# Stepwise changes to a minibinder against a Parachlamydiaceae 2H phosphoesterase domain protein

An arginine on a helix, close to isoleucine, phenylalanine, proline and methionine, is the most distinctive residue of the site considered here. The target is a Swiss Army Knife 2H phosphoesterase domain-containing protein from a Parachlamydiaceae bacterium, possibly one domain of it, and the binder is a helical, 65-residue minibinder.

Target sequence: MDSTSFQKAIDFAQEHLPLTGELVFKSDGYAYLKVDDRYIRSLFPMLGLQKEGFRVPPFFRTKNSPGAHISIFYAKEHIVPKEIGQTFHFNLKNIVIVNTSTGSSYAILKIESPELEKLREKYGLNPKPSGHDFHISLAKKTFSEHRHGHPHKFKTH

Starting binder: MDEFDDERFQRAASRLAEKIQEREGDPEAEEALEEFLRVLRRADKKNPSELAQQFERIRRRYFRQ

Predicted complex (target, then binder):
Amino acid sequence: MDSTSFQKAIDFAQEHLPLTGELVFKSDGYAYLKVDDRYIRSLFPMLGLQKEGFRVPPFFRTKNSPGAHISIFYAKEHIVPKEIGQTFHFNLKNIVIVNTSTGSSYAILKIESPELEKLREKYGLNPKPSGHDFHISLAKKTFSEHRHGHPHKFKTH
Amino acid sequence: MDEFDDERFQRAASRLAEKIQEREGDPEAEEALEEFLRVLRRADKKNPSELAQQFERIRRRYFRQ
Repeated sequence: MDSTSFQKAIDFAQEHLPLTGELVFKSDGYAYLKVDDRYIRSLFPMLGLQKEGFRVPPFFRTKNSPGAHISIFYAKEHIVPKEIGQTFHFNLKNIVIVNTSTGSSYAILKIESPELEKLREKYGLNPKPSGHDFHISLAKKTFSEHRHGHPHKFKTH
Repeated sequence: MDEFDDERFQRAASRLAEKIQEREGDPEAEEALEEFLRVLRRADKKNPSELAQQFERIRRRYFRQ
């Protein structure tokens, strides 16, 4: 991974993109901070990850897809925040690649926001969701195209 | 359709970014970078195929392939 490209993307966002977003609530109980779509559209091409099999995340598929965003409250947390429609501020940290147990990889832009931490604490929750930094997912790579299940001992069927 | 146009946009942008990086330091690459960043500052969902055409024009203008 080219750390110079990641830093150029961060510098671009610091200079040209809003460091704010608006809190949006979905009917399924999920709440996220909507941020400028250029956090994905403009940063992804700068990362040099398309040649490594990364694609933009599937956040632009329909009219109701969130686009670029930061998860704030998951549906399982059962919060209906009073702050829907309000603007929150954040600072940019770094871009890292994280791998999931299911074989997917994400490039995420970590952010820091005392305001978002206080928002979660207001509702009795851990200041960071699941103990992890707030982040914007910029890119995704899945194994699914050539994924094979484990060889079973034989199938049964 | 939006997903197809988004893919074209990302391919065109990534290809141009790669060319600029390969020739970092050349005067033509520096001018191409300025135009690339101007397009990226305005990139949103509204006109992805039009923006892809802009990236393709920048690449042809400065890199001839």

All structures and outcomes below are computed predictions, not laboratory measurements. Each variant is made from the best design so far, called the current lead, and compared with it. Changes always refer to binder residues. The starting binder cannot be placed reliably on the target.

Variant 1. The predicted effect of L37→Q and L40→V on affinity is detrimental. Both changes lie in helix 2, where one leucine becomes polar and the other shorter. Neither design has a dependable binding mode, so contacts cannot explain the loss, and the leucines stay.

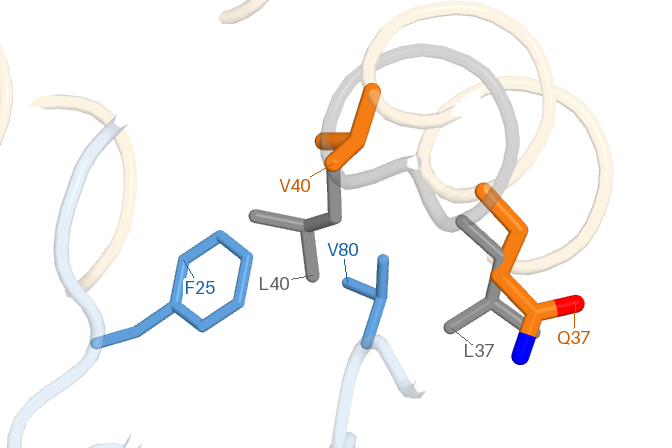
L37→Q and L40→V near target F25 and V80, with the old binder overlaid on the new pose, old side chains gray, new ones orange and target residues blue. In every panel, a dashed line is a polar contact in that particular model; the text follows the consensus of the predictions, so the two can differ.

Variant 2. Q21→M counts as a loser for predicted binding. It replaces a hydrogen-bonding amide in helix 1 with a nonpolar thioether. The binder's position is uncertain before and after, leaving the cause open. Q21 is retained.

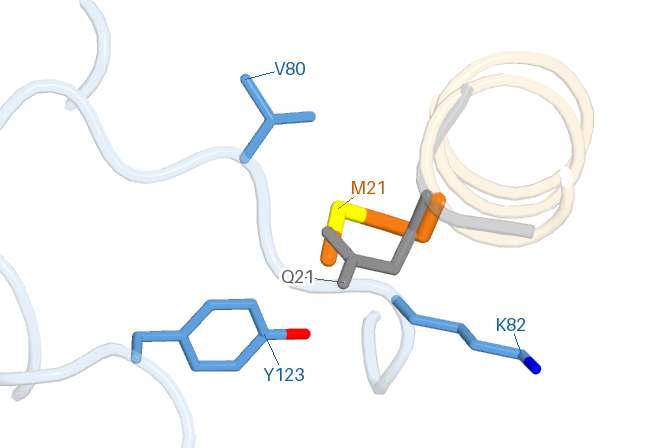
Q21→M near target V80, K82 and Y123, with the old binder overlaid on the new pose.

Variant 3. In this binder, E3→D, R11→F, S14→I and R42→Y do not appreciably alter predicted binding. The added hydrophobic and aromatic groups on helices 1 and 2 produce no well-defined interface, and the starting binder remains the current lead.

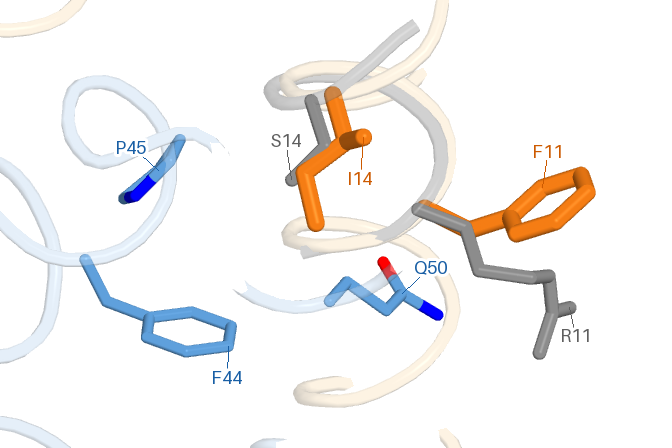
S14→I and R11→F with target F44, P45 and Q50.

Variant 4. L40→K with D44→F is expected to leave the binder less able to bind the target. Helix 2 gains a positive charge, while the following loop trades a negative charge for a ring. There are again no trustworthy contacts to interpret, and both changes are dropped.

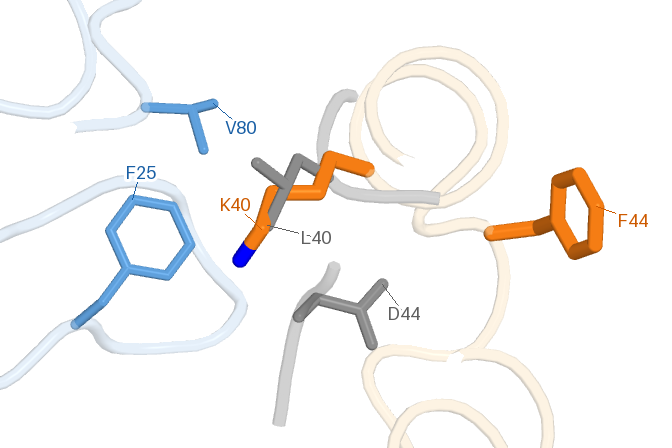
L40→K and D44→F near target F25 and V80, with the old binder overlaid on the new pose.

Variant 5. The predicted binding outcome for F9→Y and Q10→F, relative to the current lead, is a gain. A defined interface now appears at these helix 1 positions. Binder Y9 rests against target R41 and hydrogen-bonds to its backbone, while binder F10 nestles among target I40, R41, F44 and V56. Plausibly the tyrosine hydroxyl helps set the orientation and the phenylalanine covers a largely nonpolar patch, although their contributions cannot be separated. This variant becomes the current lead.

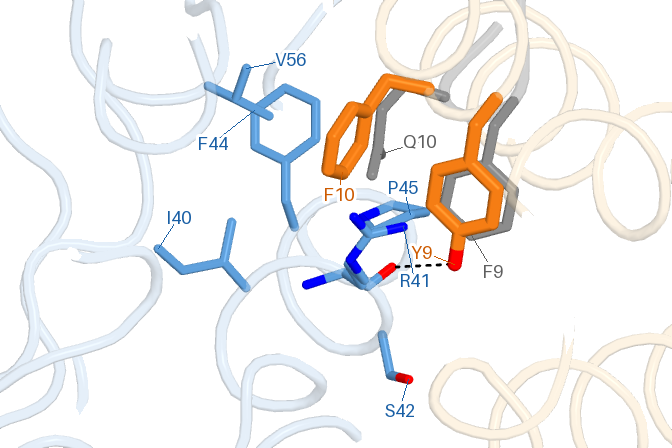
F9→Y and Q10→F with target I40, R41, F44 and V56.

Variant 6. The F10→K, R11→K, L40→M variant is modelled to bind far less strongly than the current lead. Beforehand, binder F10 covers the nonpolar patch, binder R11 only grazes target Q50, and binder L40 lies against target F12, S42 and M46, with a backbone hydrogen bond to S42. Afterwards, no reliable placement remains. A charge in the phenylalanine's place is a likely cause, but the methionine may contribute. The set is discarded.

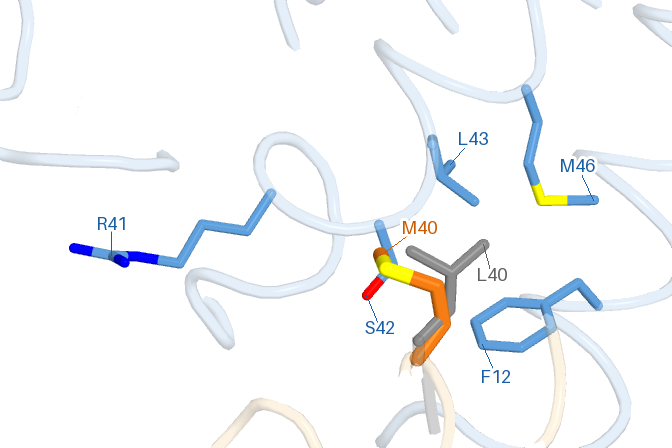
L40→M near target F12, S42 and M46, superimposed on the earlier design's pose.

Variant 7. The expected effect of A13→V, E18→T, A43→L and D44→L on affinity is strongly detrimental. In the current lead, A13 and E18 brush target P45 and K51, respectively. In the binder's loop, A43 skims target R38, R41 and S42, and D44 forms a salt bridge with target R38, despite the nearby like charge of target D36. The variant has no settled position, perhaps because the loop is crowded or the salt bridge is gone, and it is not kept.

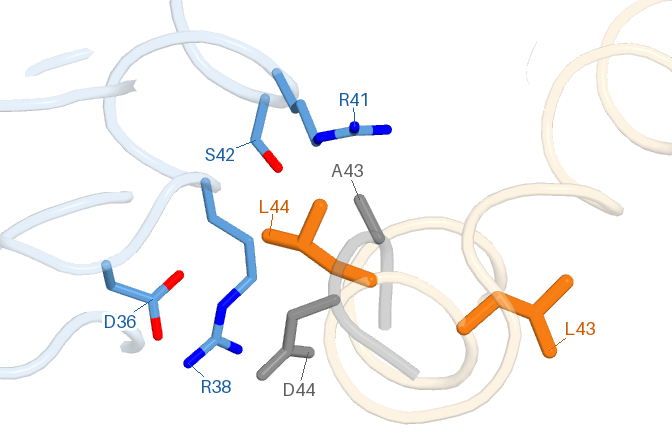
A43→L and D44→L near target D36, R38, R41 and S42, superimposed on the earlier design's pose.

Variant 8. The combination of F10→I, L40→R and P48→L is a heavy loser for predicted binding. Binder P48, in helix 3, has only marginal contact with target R41, whereas binder F10 and L40 each cover nonpolar target surface. Removing the ring from one and putting a charge at the other could explain why the binding mode becomes uncertain. The current lead stands.

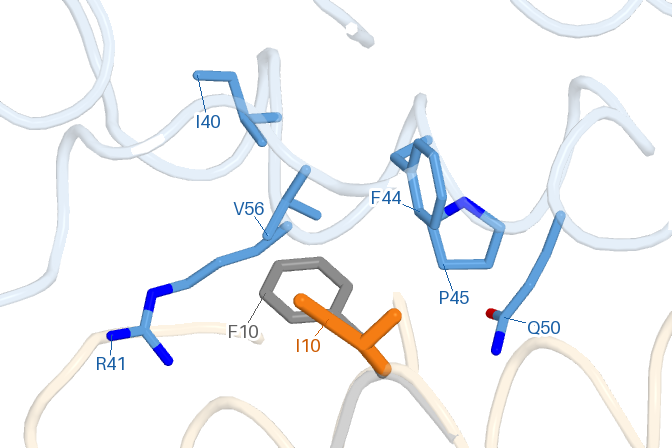
F10→I near target I40, R41, F44 and V56, superimposed on the earlier design's pose.

Variant 9. In this binder, E3→M, E24→D, F36→P and R41→W sharply reduce predicted binding. Binder E3, E24 and F36 lightly touch target R61, K8 and P45, respectively. Binder R41 leans on target F12 and H16 and has a backbone hydrogen bond to target R38. The variant cannot be positioned with confidence and is set aside. Proline may distort helix 2, or tryptophan may be too bulky.

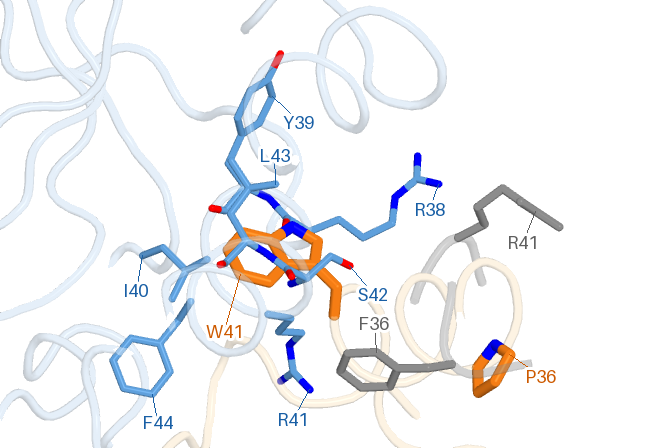
Binder R41→W and F36→P near target R38 through F44, superimposed on the earlier design's pose.

Variant 10. L33→Y is expected to leave the binder better able to bind the target. This helix 2 leucine makes no persistent contact, while the longer tyrosine just reaches target K8 and M46. Binder Q21 also gains a hydrogen bond to target K51. A ring with a polar tip may suit this mixed edge of the site, though such light contact suggests that some of the benefit is indirect. Y33 is carried forward.

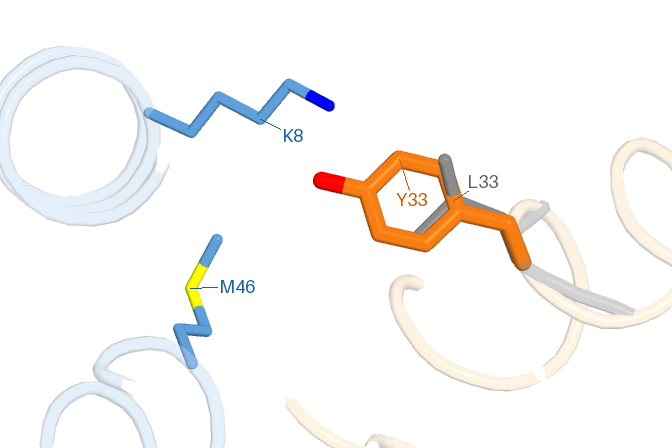
L33→Y with target K8 and M46.

Variant 11. Against the current lead, the computed binding outcome for A17→M, R41→V, K45→A and R57→E is a gain. Binder V41 preserves the arginine's contacts with target F12 and H16 and the backbone hydrogen bond to target R38. Binder M17 brushes target S5, P45 and M46, where alanine reached only P45. Binder A45 now grazes target R41, and position 57 still has no lasting contact. Elsewhere, binder L37 gains contact with target M46, while binder D44 loses its packing against target R38 and its closeness to target D36. Less positive charge may suit this arginine- and lysine-rich site, but no change is isolated. All four are kept.

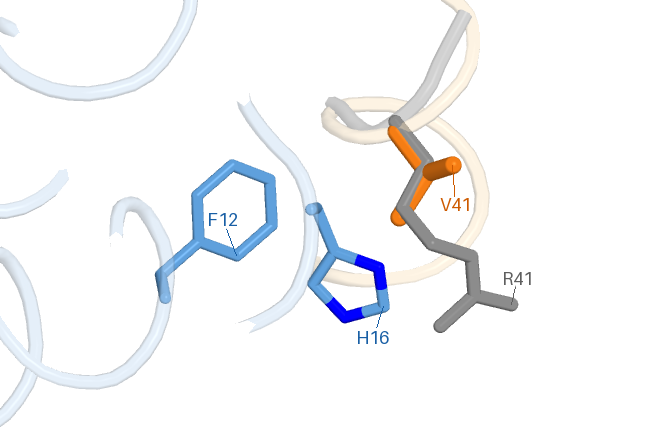
Binder R41→V with target F12 and H16.

Variant 12. The D6→Q, L37→V, A45→L variant is predicted to bind much less strongly than the current lead. Binder position 6 gives up a salt bridge with target R41 for contact with target F60. Binder V37 keeps target F12 but loses M46, and binder L45 presses against target R38 and R41. Other contacts shift as well, with binder F10 losing target I40. The missing charge pair and the bulkier loop are both plausible causes, and the changes are dropped.

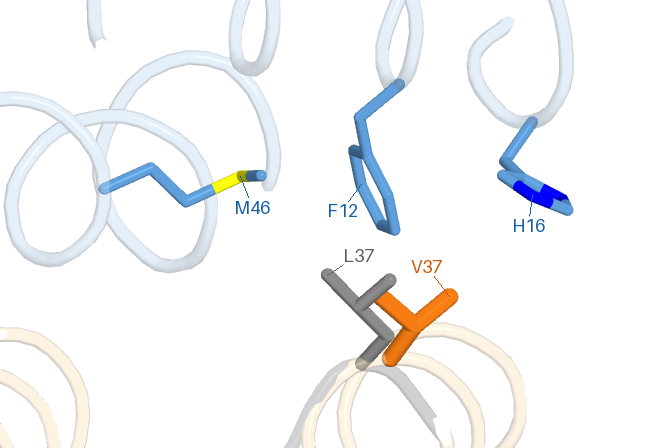
L37→V with target F12, H16 and M46.

Variant 13. The predicted effect of A43→L on affinity is strongly detrimental. Where alanine only skims target R38, R41 and S42, leucine bears directly on both arginines. Because this change stands alone, it shows that fuller contact need not help. A reasonable inference is that the loop must approach the target closely and a large side chain obstructs it. A43 stays.

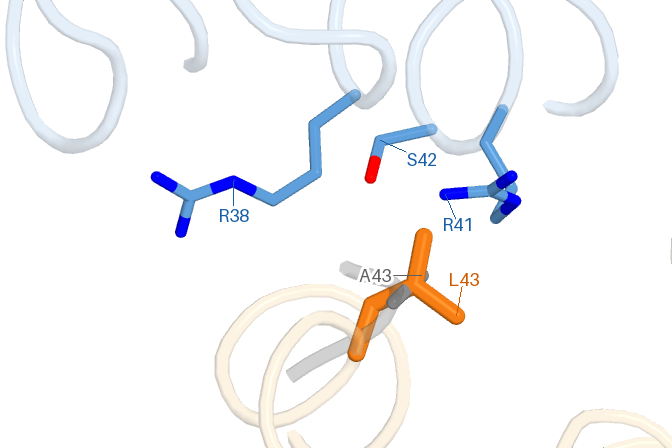
A43→L with target R38, R41 and S42.

Variant 14. L37→F with A43→W is a loser for modelled binding, by a wide margin. Binder F37 meets target F12 and M46, as leucine does, and binder W43 lies against target R38. The backbone hydrogen bonds from binder L40 to target S42 and from binder V41 to target R38 disappear, consistent with bulk at position 43 displacing the end of helix 2. New contacts, including a hydrogen bond from binder Q21 to the backbone of target G48, do not compensate. Neither change is adopted.

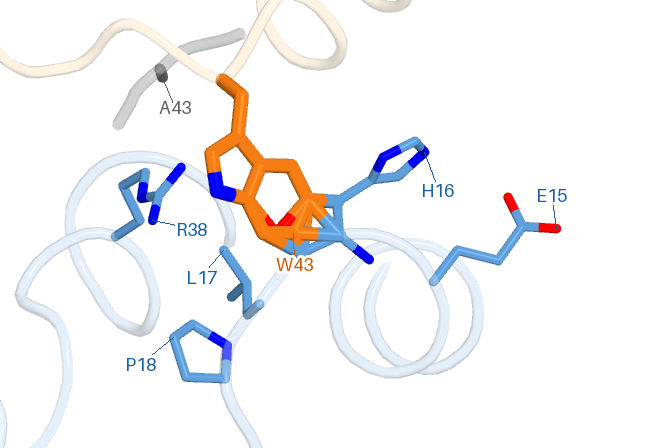
A43→W near target H16, P18 and R38, with the old binder overlaid on the new pose.

Variant 15. In this binder, Y9→F, F10→Q, V41→R and A43→I greatly reduce predicted binding. The first three restore starting residues, removing the hydroxyl beside target R41 and the ring on the patch around target F44, and returning a positive charge near target F12 and H16. The fourth enlarges position 43. The defined interface is lost, which fits the earlier variants without singling out a cause. The current lead is unchanged.

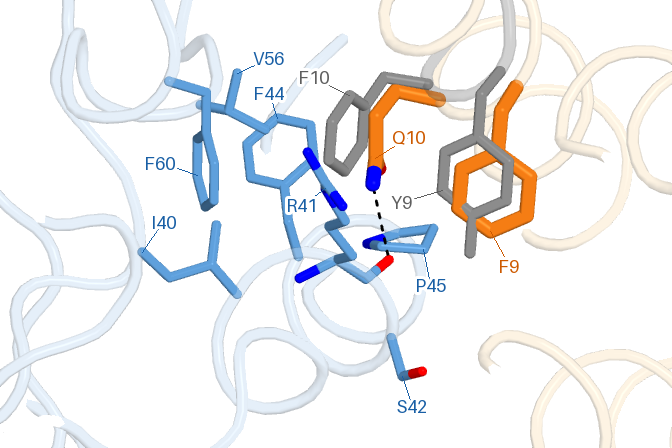
Y9→F and F10→Q with target I40, R41, F44, V56 and F60.

Variant 16. D6→E, F36→L and L37→V are expected to leave the binder better able to bind the target. Binder E6 maintains the salt bridge with target R41. Binder position 36 loses its contact with target P45, and binder V37 keeps target F12 but not M46. Meanwhile, binder Q21 settles against target K51, and binder A43 gains a backbone hydrogen bond to target R41. The smaller helix 2 residues or the longer acid may allow closer seating. L37→V also occurs in variant 12, suggesting that the loss there owes more to D6→Q or A45→L. All three changes are kept.

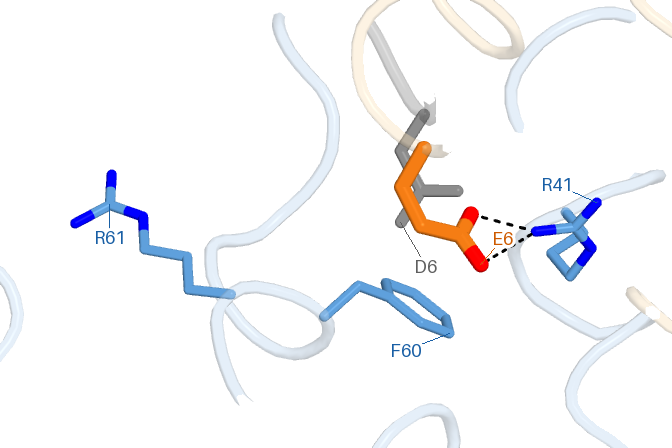
D6→E with target R41, F60 and R61.

Variant 16 is the best design overall, with a confidently modelled interface and far better predicted binding than the starting binder. It carries D6→E, F9→Y, Q10→F, A17→M, L33→Y, F36→L, L37→V, R41→V, K45→A and R57→E.

Final binder: MDEFDEERYFRAASRLMEKIQEREGDPEAEEAYEELVRVLVRADAKNPSELAQQFEEIRRRYFRQ

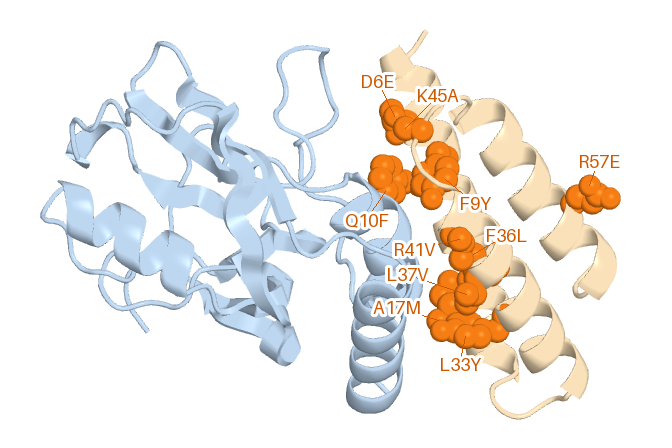
The final complex, with the target pale blue, the binder pale orange and side chains that differ from the start shown as orange spheres.

The predictions favor a binder that engages target R41 in several ways: an acid at position 6 for its charge, a tyrosine at 9 for packing and a hydrogen bond to its backbone, and a close-fitting loop with alanines at 43 and 45. Beside these, they favor phenylalanine at 10 for the patch formed by target I40, F44, V56 and F60, although it is introduced only together with the tyrosine. On helix 2, modest aliphatic residues at 37, 40 and 41 cover target F12, H16 and M46, with backbone hydrogen bonds to target R38 and S42. At the edges, binder Y33 reaches target K8, and binder Q21 meets target G48 and K51.

The clearest thing to avoid is bulk at binder position 43. On the less direct evidence of combined changes, the predictions also disfavor losing the ring at 10, replacing the leucine at 40, neutralizing the acid at 6 and putting proline into helix 2.